# An antibody Fv against a Dokdonia Dabb family protein

The surface covered by the antibody consisted of a helical stretch, a short piece of strand and neighbouring loops on a Dabb family protein from Dokdonia. It mixed small hydrophobic side chains with amides and acids.

Target sequence: MKLSVALFVLIITLGCSQENTTSTREISKQEMKHTRQLRHMVLFKFNEESTIQEIEKIVTDFSTLPSQIKSIKDYEWGLHKSAEDLNKGFTHAFLLTFDSQDGLDTYLPHTAHQNFVASIQPHIADVMVIDYWTN

Starting antibody: VH: QVQLKQSGPGLVAPSQSLSITCTVSGFDLARYESSWVRQPPGKGLEWLGVIIFSYVERYNSALKSRLTISKDNSKSQVFLKMNSLQSEDTARYYCASGRGFDSREEYWGQGTSVTVSA VL: DVLMTQSPLSLPVSLGDQASISCRSSQSVGTSSKRNFLEWYLQKPGQSPKLLIYKASKRYSGVPNRFSGSGSGTDFTLKISRVEAEDLGVYYCFQSLKFPRTFGGGTKLEIK

A model of the two together, with the target as the first chain:
């Protein structure tokens, strides 16, 4: 959407005068300002006694949040794979993407997220959260 | 030097609201869950509710329509609000904060004595 | 709600005695045989409750080893091997697994 607008203006500018080039540059600057995304990275360390079935349910439940919470713009998860053994017992990584701070601020108190967080408490040994803006 | 200092009114008229503030020092409140517990005179402890990560709220089933727990991490404060107080709400109200995962830490305030009378 | 039932309600002892307090829950408070979300608190007169035991059997920092907790599922016990004057007060069990979290009714440990 944002890149499509910038690309469309750039195509017009290539066929047009310096005024079109100036317009394209201003739109691109504005779209760069709006293209920063907020990443919400969550790492889980599970209790030693947590079963594979309990852990799989947690992954499934986390993976349904994007369909329940519209502010989540992208979602992925994965397992620790590094051979360096520097993960400090954190085995599962989840990365959520928001277009704004308001998106994250909507996600955190959302009923679906609250229910998820409450349900996982007995199975989690520790959690690490890293929030950052892209670029 | 961990401290949980409680403030709030000691006397409340019937049908009015109670507000208690728990101010913490010596730890980062954002990383802790915070609970409220009360104890009527001569009686046992009653769990009121908890706030986890500033956005998960769970309450005592019988009281949830009258309770709100909230916090302000920048001020290191946890709040209890209770509406429509009656004489049976007379109690000592405690705040407590702890880390709920395998890293066990738990701290309690000294309590706030609240009397509900006409 | 999970009902927590303590017995006895009052436990008179002589100093130096062994004491044993029972707590039963109406539902399991464990996620496994090793993961039981059952706490024990002591409240001395005029004081806030103090955590003694968490996860059924783990002593909180600074708690003397004369205190021990045991049990799993629905049946739990707190034992004091040699009661001292500083141990007198009211003991509460507490389950932290299920919402709402709930206390037992208390057991008063007092001198005969």
């Amino acid at each position: 959407m944002k890149l499509s607008v910038a690309l469309f203006v750039l195509i017009i500018t290539l066929g047009c005068s310096q005024e079109n080039t100036t317009s394209t540059r201003e739109i691109s600057k504005q779209e760069m300002k709006h293209t920063r995304q907020l990443r919400h990275m969550v790492l889980f360390k599970f209790n030693e006694e947590s079963t594979i079935q309990e852990i799989e349910k947690i992954v499934t439940d986390f993976s349904t949040l994007p369909s329940q919470i519209k502010s989540i713009k992208d979602y992925e998860w994965g397992l620790h794979k590094s051979a360096e053994d520097l993960n400090k017992g954190f085995t599962h990584a989840f990365l959520l993407t928001f277009d704004s701070q308001d998106g994250l601020d909507t996600y955190l108190p959302h009923t679906a997220h609250q229910n998820f967080v409450a349900s996982i408490q007995p199975h989690i040994a520790d959690v690490m959260v890293i929030d950052y803006w892209t670029n | 030097q961990v401290q949980l200092k409680q403030s709030g009114p000691g006397l409340v008229a019937p049908s009015q609201s109670l507000s208690i503030t728990c101010t913490v020092s010596g730890f980062d409140l954002a990383r802790y869950e915070s609970s409220w517990v009360r104890q009527p005179p001569g009686k046992g402890l009653e769990w009121l509710g908890v706030i986890i990560f500033s956005y998960v709220e769970r309450y005592n089933s019988a009281l949830k329509s009258r309770l709100t727990i909230s916090k302000d991490n920048s001020k290191s404060q946890v709040f209890l609000k209770m509406n429509s107080l009656q004489s049976e709400d007379t109690a000592r109200y405690y705040c407590a904060s702890g880390r709920g995962f395998d890293s066990r830490e738990e701290y309690w305030g000294q309590g706030t004595s609240v009397t509900v009378s006409a | 709600d999970v009902l927590m039932t303590q017995s006895p309600l009052s436990l008179p002892v002589s100093l130096g005695d062994q004491a044993s307090i029972s707590c039963r829950s109406s539902q399991s408070v464990g996620t496994s045989s090793k993961r039981n979300f059952l706490e024990w608190y002591l409240q001395k007169p005029g004081q806030s409750p103090k955590l003694l035991i968490y996860k059924a059997s783990k002593r909180y920092s600074g708690v003397p080893n004369r205190f021990s907790g045991s049990g799993s599922g629905t049946d739990f016990t707190l034992k004091i091997s040699r009661v001292e004057a500083e141990d007198l007060g009211v003991y509460y069990c507490f389950q932290s697994l299920k919402f709402p979290r709930t206390f037992g009714g208390g057991t008063k440990l007092e001198i005969k």

All structures were computed, and each effect described here rested on a model's assessment of the predicted interface, not on measurement. Each step applied swaps to the incumbent, the best design up to that point. Residues are numbered sequentially along each chain, not by an antibody convention.

## Step 1: light-chain S96T

Light-chain S96, in CDR-L3, had no consistent contact with the target. The predicted binding call for threonine there was a large loss, and serine stayed. The variant could not be placed on the target with confidence, so contacts offered no explanation. The added methyl group may have disturbed the loop.

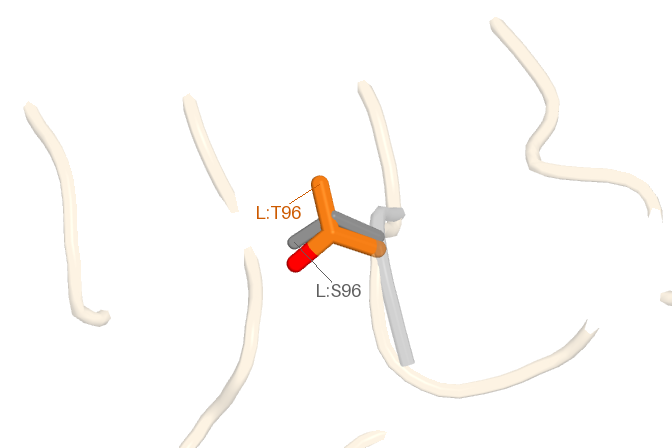
Light-chain S96T on the earlier design's pose, with the old side chain gray and the new one orange; target residues, blue in close-ups, are too distant to appear. Only one of the repeated predictions is pictured each time, with dashes for its possible hydrogen bonds; the discussion ignores those that don't recur across predictions.

## Step 2: heavy-chain S34G/D102G

Neither heavy-chain S34 in CDR-H1 nor D102 in CDR-H3 touched the target steadily. Set against the incumbent, the double glycine variant came out ahead in predicted affinity and was carried forward.

The glycines made no steady contact either, but light-chain R101 gained a hydrogen bond to target Q121, while heavy-chain F101 lost its contact with target A125. Removing the side chains may have let the loops settle differently, though neither swap could be credited alone.

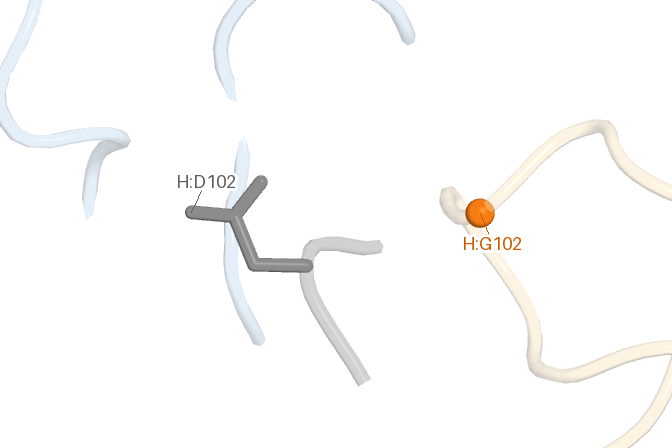
Heavy-chain D102G, with the old binder laid onto the new pose and no target residue near enough to draw.

## Step 3: heavy-chain Y55W and light-chain L97V

Heavy-chain Y55, in CDR-H2, lay against target L108 and P109 and made a backbone hydrogen bond to target Q114. Light-chain L97, in CDR-L3, rested on target P122. Predicted affinity was greatly diminished, and both swaps were dropped.

No reliable pose emerged. The indole may have been too bulky, or valine too short to reach the proline, but the two were not tested apart.

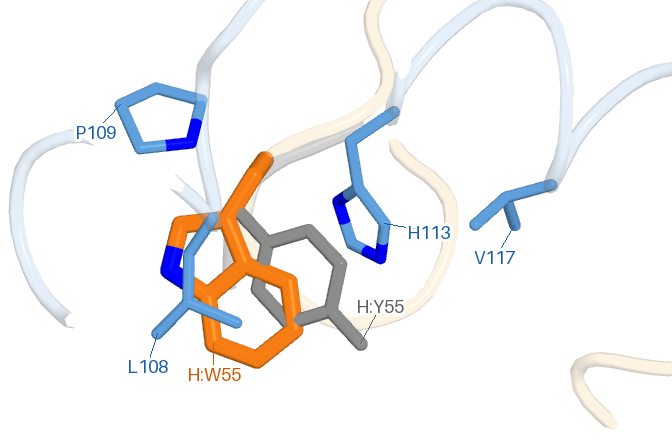
Heavy-chain Y55W beside target L108, P109, H113 and V117.

## Step 4: heavy-chain V56T

Heavy-chain V56, in CDR-H2, sat against Q114 and V117 of the target helix. Threonine strengthened predicted binding and joined the incumbent.

It kept both contacts. Elsewhere, heavy-chain E33 gained a hydrogen bond to target Q121, heavy-chain I52 packed against that same glutamine, and heavy-chain F101 met target D126. Threonine preserves valine's branched shape while replacing a methyl with a hydroxyl, which plausibly suited a site lying between an amide and a hydrocarbon side chain.

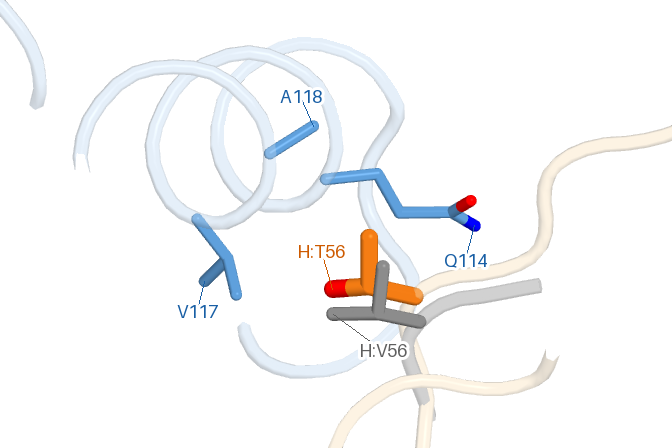
Heavy-chain V56T beside target Q114, V117 and A118.

## Step 5: heavy-chain T56V/R58K and light-chain R35N

In CDR-H2, heavy-chain T56 touched target Q114 and V117, and heavy-chain R58 hydrogen-bonded to target N115. Light-chain R35, in CDR-L1, lay along target N47 and E49 and bonded to the backbone of target P122. The variant gave a predicted affinity loss and was set aside.

Valine and lysine kept their predecessors' contacts, whereas asparagine retained only target E49. Heavy-chain F101 lost target D126, although heavy-chain Y55 reached target H113 and light-chain T31 bonded to target E54. Undoing the previous gain probably contributed, and the shorter reach of asparagine may have too.

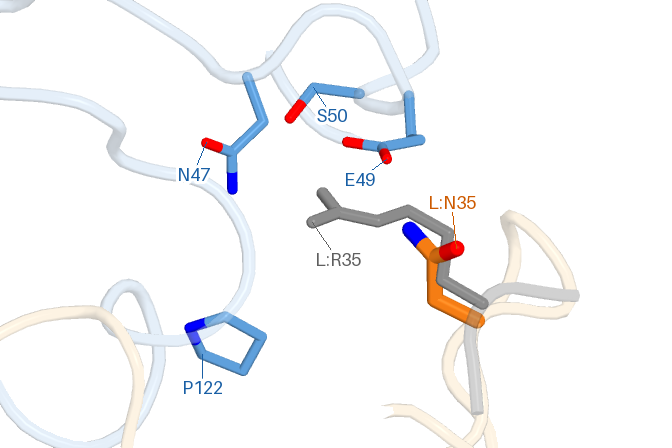
Light-chain R35N beside target N47, E49, S50 and P122.

## Step 6: light-chain T31L

Light-chain T31, in CDR-L1, rested against target H123. The computed binding call for leucine was a gain, and this variant became the incumbent.

Leucine only grazed target E54, P122 and H123. Two hydrogen bonds disappeared, from light-chain S32 to target E54 and from light-chain R35 to the target P122 backbone. In the new incumbent, that arginine formed a salt bridge with target E54, so the benefit may have come from local rearrangement more than from leucine's own packing.

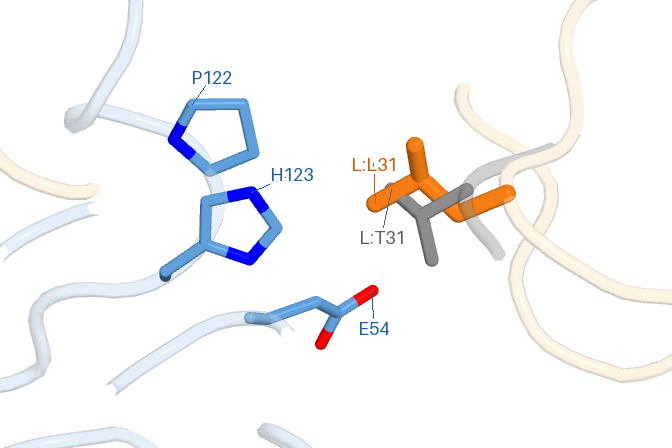
Light-chain T31L beside target E54, P122 and H123.

## Step 7: heavy-chain E57R

Heavy-chain E57, in CDR-H2, held target Q114 through a backbone hydrogen bond. The arginine variant came out about even with the incumbent in modelled affinity and was not adopted. The bond persisted, and its independence from the side chain probably explained why a charge reversal mattered so little.

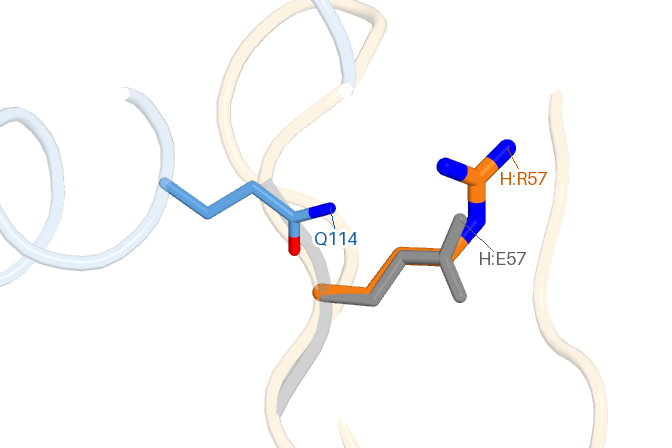
Heavy-chain E57R beside target Q114.

## Step 8: light-chain L31P/R35N

Light-chain L31 brushed target E54, P122 and H123, while light-chain R35 lay against target E49 and paired with the charge of target E54. Expected affinity fell far below the incumbent's, and the swaps were discarded.

Proline still skimmed target E54 and H123. Asparagine kept the contact with target E49 but offered E54 a neutral hydrogen bond in place of the salt bridge. Heavy-chain E57 also lost its bond to target Q114. The missing charge, proline's constraint on the loop, or both could have been responsible.

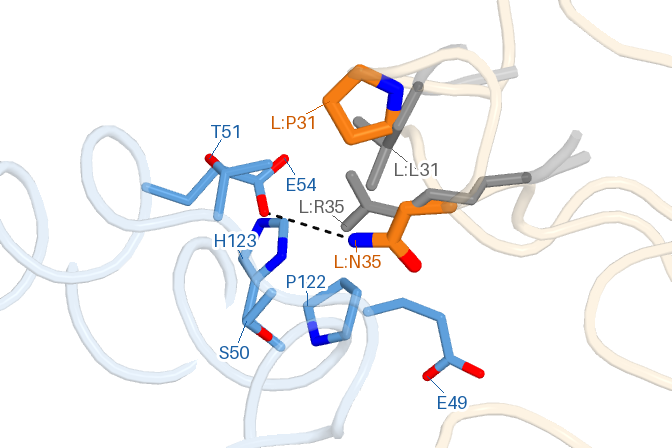
Light-chain L31P/R35N beside target E49, S50, T51, E54, P122 and H123.

## Step 9: light-chain R35K

Light-chain R35, the partner of target E49 and E54, was exchanged for another cation. Lysine greatly weakened predicted binding, so arginine remained.

Lysine preserved both the packing and the salt bridge, and it hydrogen-bonded to the target E49 backbone, although heavy-chain F53 lost its contact with target V117. The local contacts did not explain so large a loss. Charge alone appeared insufficient, perhaps because arginine's longer reach and flat guanidinium group helped set the antibody's orientation.

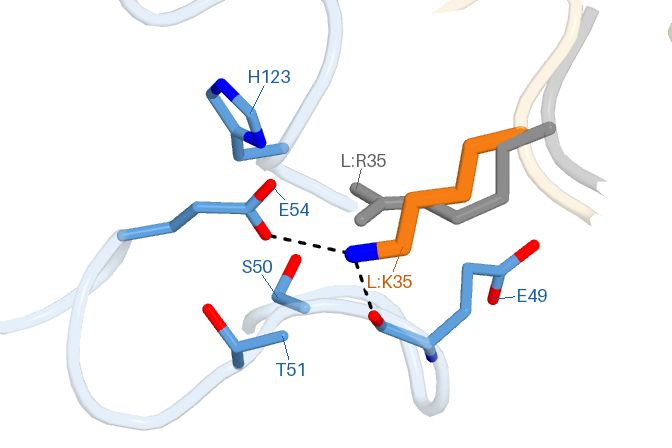
Light-chain R35K beside target E49, S50, T51, E54 and H123.

## Step 10: heavy-chain F101N

Heavy-chain F101, in CDR-H3, covered target I124 and the strand residues A125, D126 and V127. Asparagine brought a predicted affinity loss and was not kept.

It made only glancing contact with target N47, Q121 and I124, while heavy-chain I52 gained contact with target V117. A small polar amide probably could not replace the broad face that the ring presented to the strand.

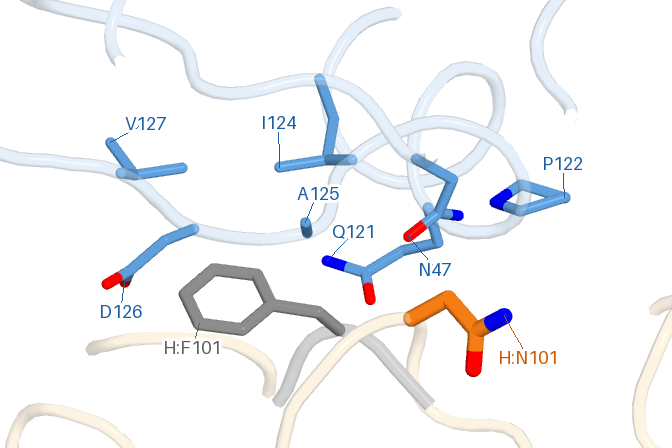
Heavy-chain F101N beside target N47, Q121, P122 and I124 through V127.

## Step 11: heavy-chain A30S/E57R

Heavy-chain A30, in CDR-H1, had no lasting target contact, and heavy-chain E57 made its backbone bond to target Q114. The predicted binding call was essentially no change, and the incumbent stood. Serine found no steady partner and arginine kept the bond, consistent with neither side chain contributing much.

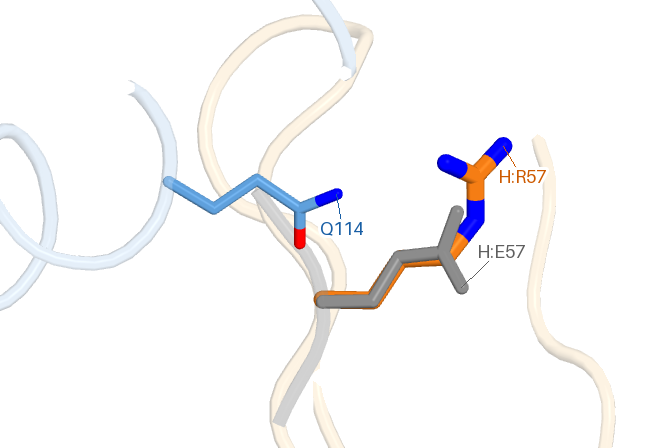
Heavy-chain E57R with target Q114.

## Step 12: light-chain R35S

Serine replaced light-chain R35, which had packed against target E49 and bridged to target E54. Against the incumbent, the variant came out far behind in computed affinity and was dropped. Only a faint contact with target E49 survived, presumably because serine lacked both length and charge.

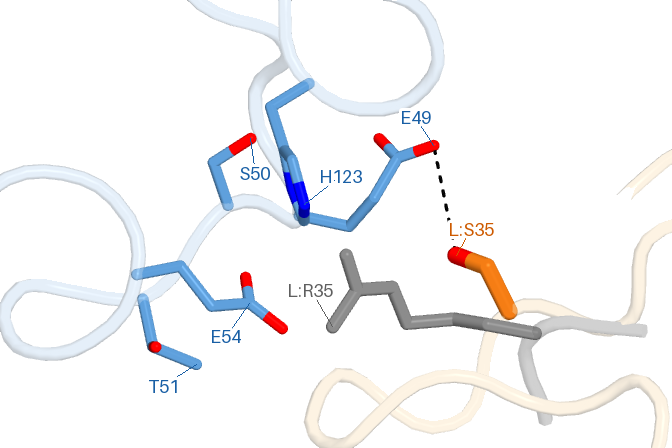
Light-chain R35S beside target E49, S50, T51, E54 and H123.

## Step 13: heavy-chain E57R/G98T/G100L

Heavy-chain E57 made a backbone hydrogen bond to target Q114. In CDR-H3, heavy-chain G98 had no steady contact, and heavy-chain G100 made a backbone hydrogen bond to target Q121. Predicted affinity improved, and all three swaps entered the incumbent.

Arginine kept the backbone bond, threonine found no steady partner, and leucine merely brushed target Q121, which also lost its bond from heavy-chain E33. These contacts did not account for the gain. Since E57R alone had been neutral, replacing the glycines may have steadied CDR-H3, but neither replacement was isolated.

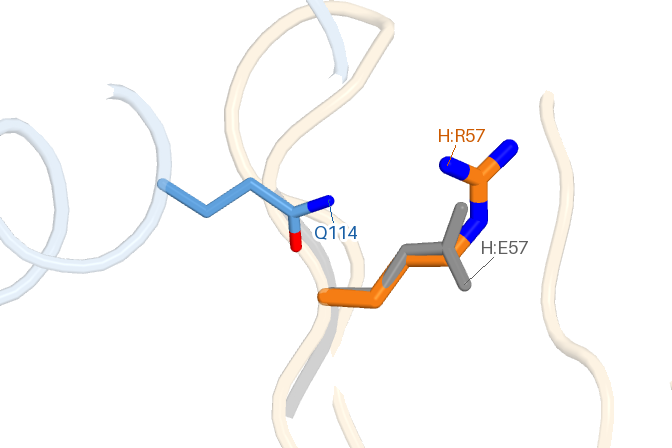
Heavy-chain E57R near target Q114.

## Step 14: light-chain R35Y/L97F/F99M

Light-chain R35 engaged target E49, including its backbone, and formed the salt bridge with target E54. In CDR-L3, light-chain L97 grazed target P122 and light-chain F99 rested on target A118. The variant showed a large loss of predicted affinity and was rejected.

Tyrosine bonded to target N47 and lay against it and E49, without the salt bridge. The new phenylalanine packed against target P122, but methionine left target A118 and scarcely reached Q121. Losing the charge pair or the ring on the helix could each have been costly.

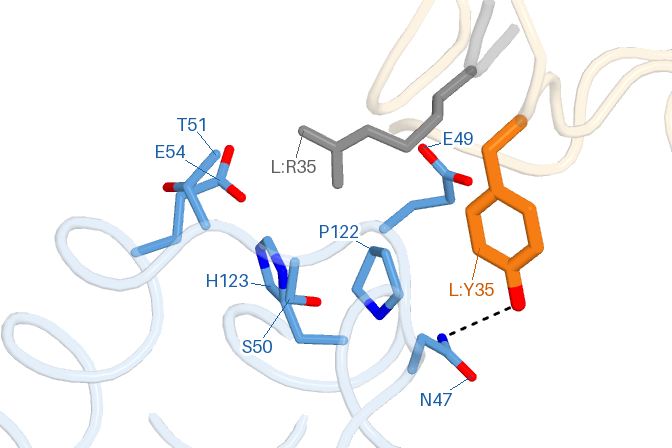
Light-chain R35Y beside target N47, E49, S50, T51, E54, P122 and H123.

## The resulting design

The best design was the step 13 variant, carrying heavy-chain S34G/V56T/E57R/G98T/G100L/D102G and light-chain T31L. Its interface was modelled with confidence, and its predicted binding was far better than that of the start.

Final antibody: VH: QVQLKQSGPGLVAPSQSLSITCTVSGFDLARYEGSWVRQPPGKGLEWLGVIIFSYTRRYNSALKSRLTISKDNSKSQVFLKMNSLQSEDTARYYCASTRLFGSREEYWGQGTSVTVSA VL: DVLMTQSPLSLPVSLGDQASISCRSSQSVGLSSKRNFLEWYLQKPGQSPKLLIYKASKRYSGVPNRFSGSGSGTDFTLKISRVEAEDLGVYYCFQSLKFPRTFGGGTKLEIK

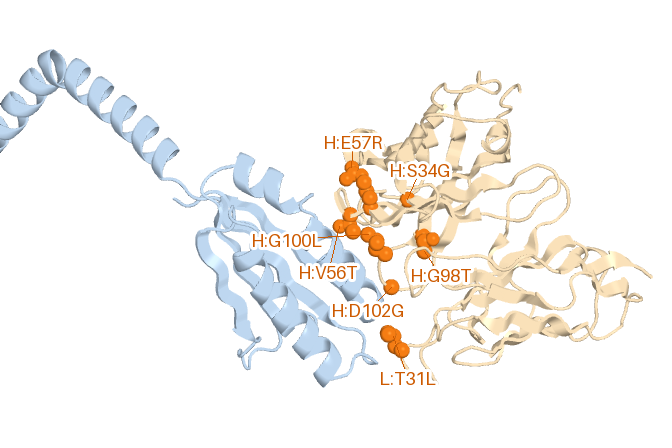
The final complex, with the target pale blue, the binder pale orange and side chains that differ from the start as orange spheres.

## What this target wants from a binder

The predictions favored arginine at light-chain 35, facing target E49 and E54, and phenylalanine at heavy-chain 101, across target I124 to V127. Against target Q114 and V117, they preferred threonine to valine at heavy-chain 56. Heavy-chain 57 bonded through its backbone and tolerated either charge.

Further rings supported the modelled interface: heavy-chain F53 on target V117 and V127, heavy-chain Y55 on target L108 and P109, and light-chain F37 and F99 on target P122 and A118, respectively. Heavy-chain R31 paired with target D126, and heavy-chain R58 bonded to target N115. None of these was tested alone.

The predictions also favored leucine at light-chain 31, beside target H123, and the grouped swaps in CDR-H1 and CDR-H3 that made little direct contact. They disfavored every replacement tried for light-chain R35, even lysine, as well as a small amide at heavy-chain 101, threonine at light-chain 96, and heavy-chain Y55W combined with light-chain L97V.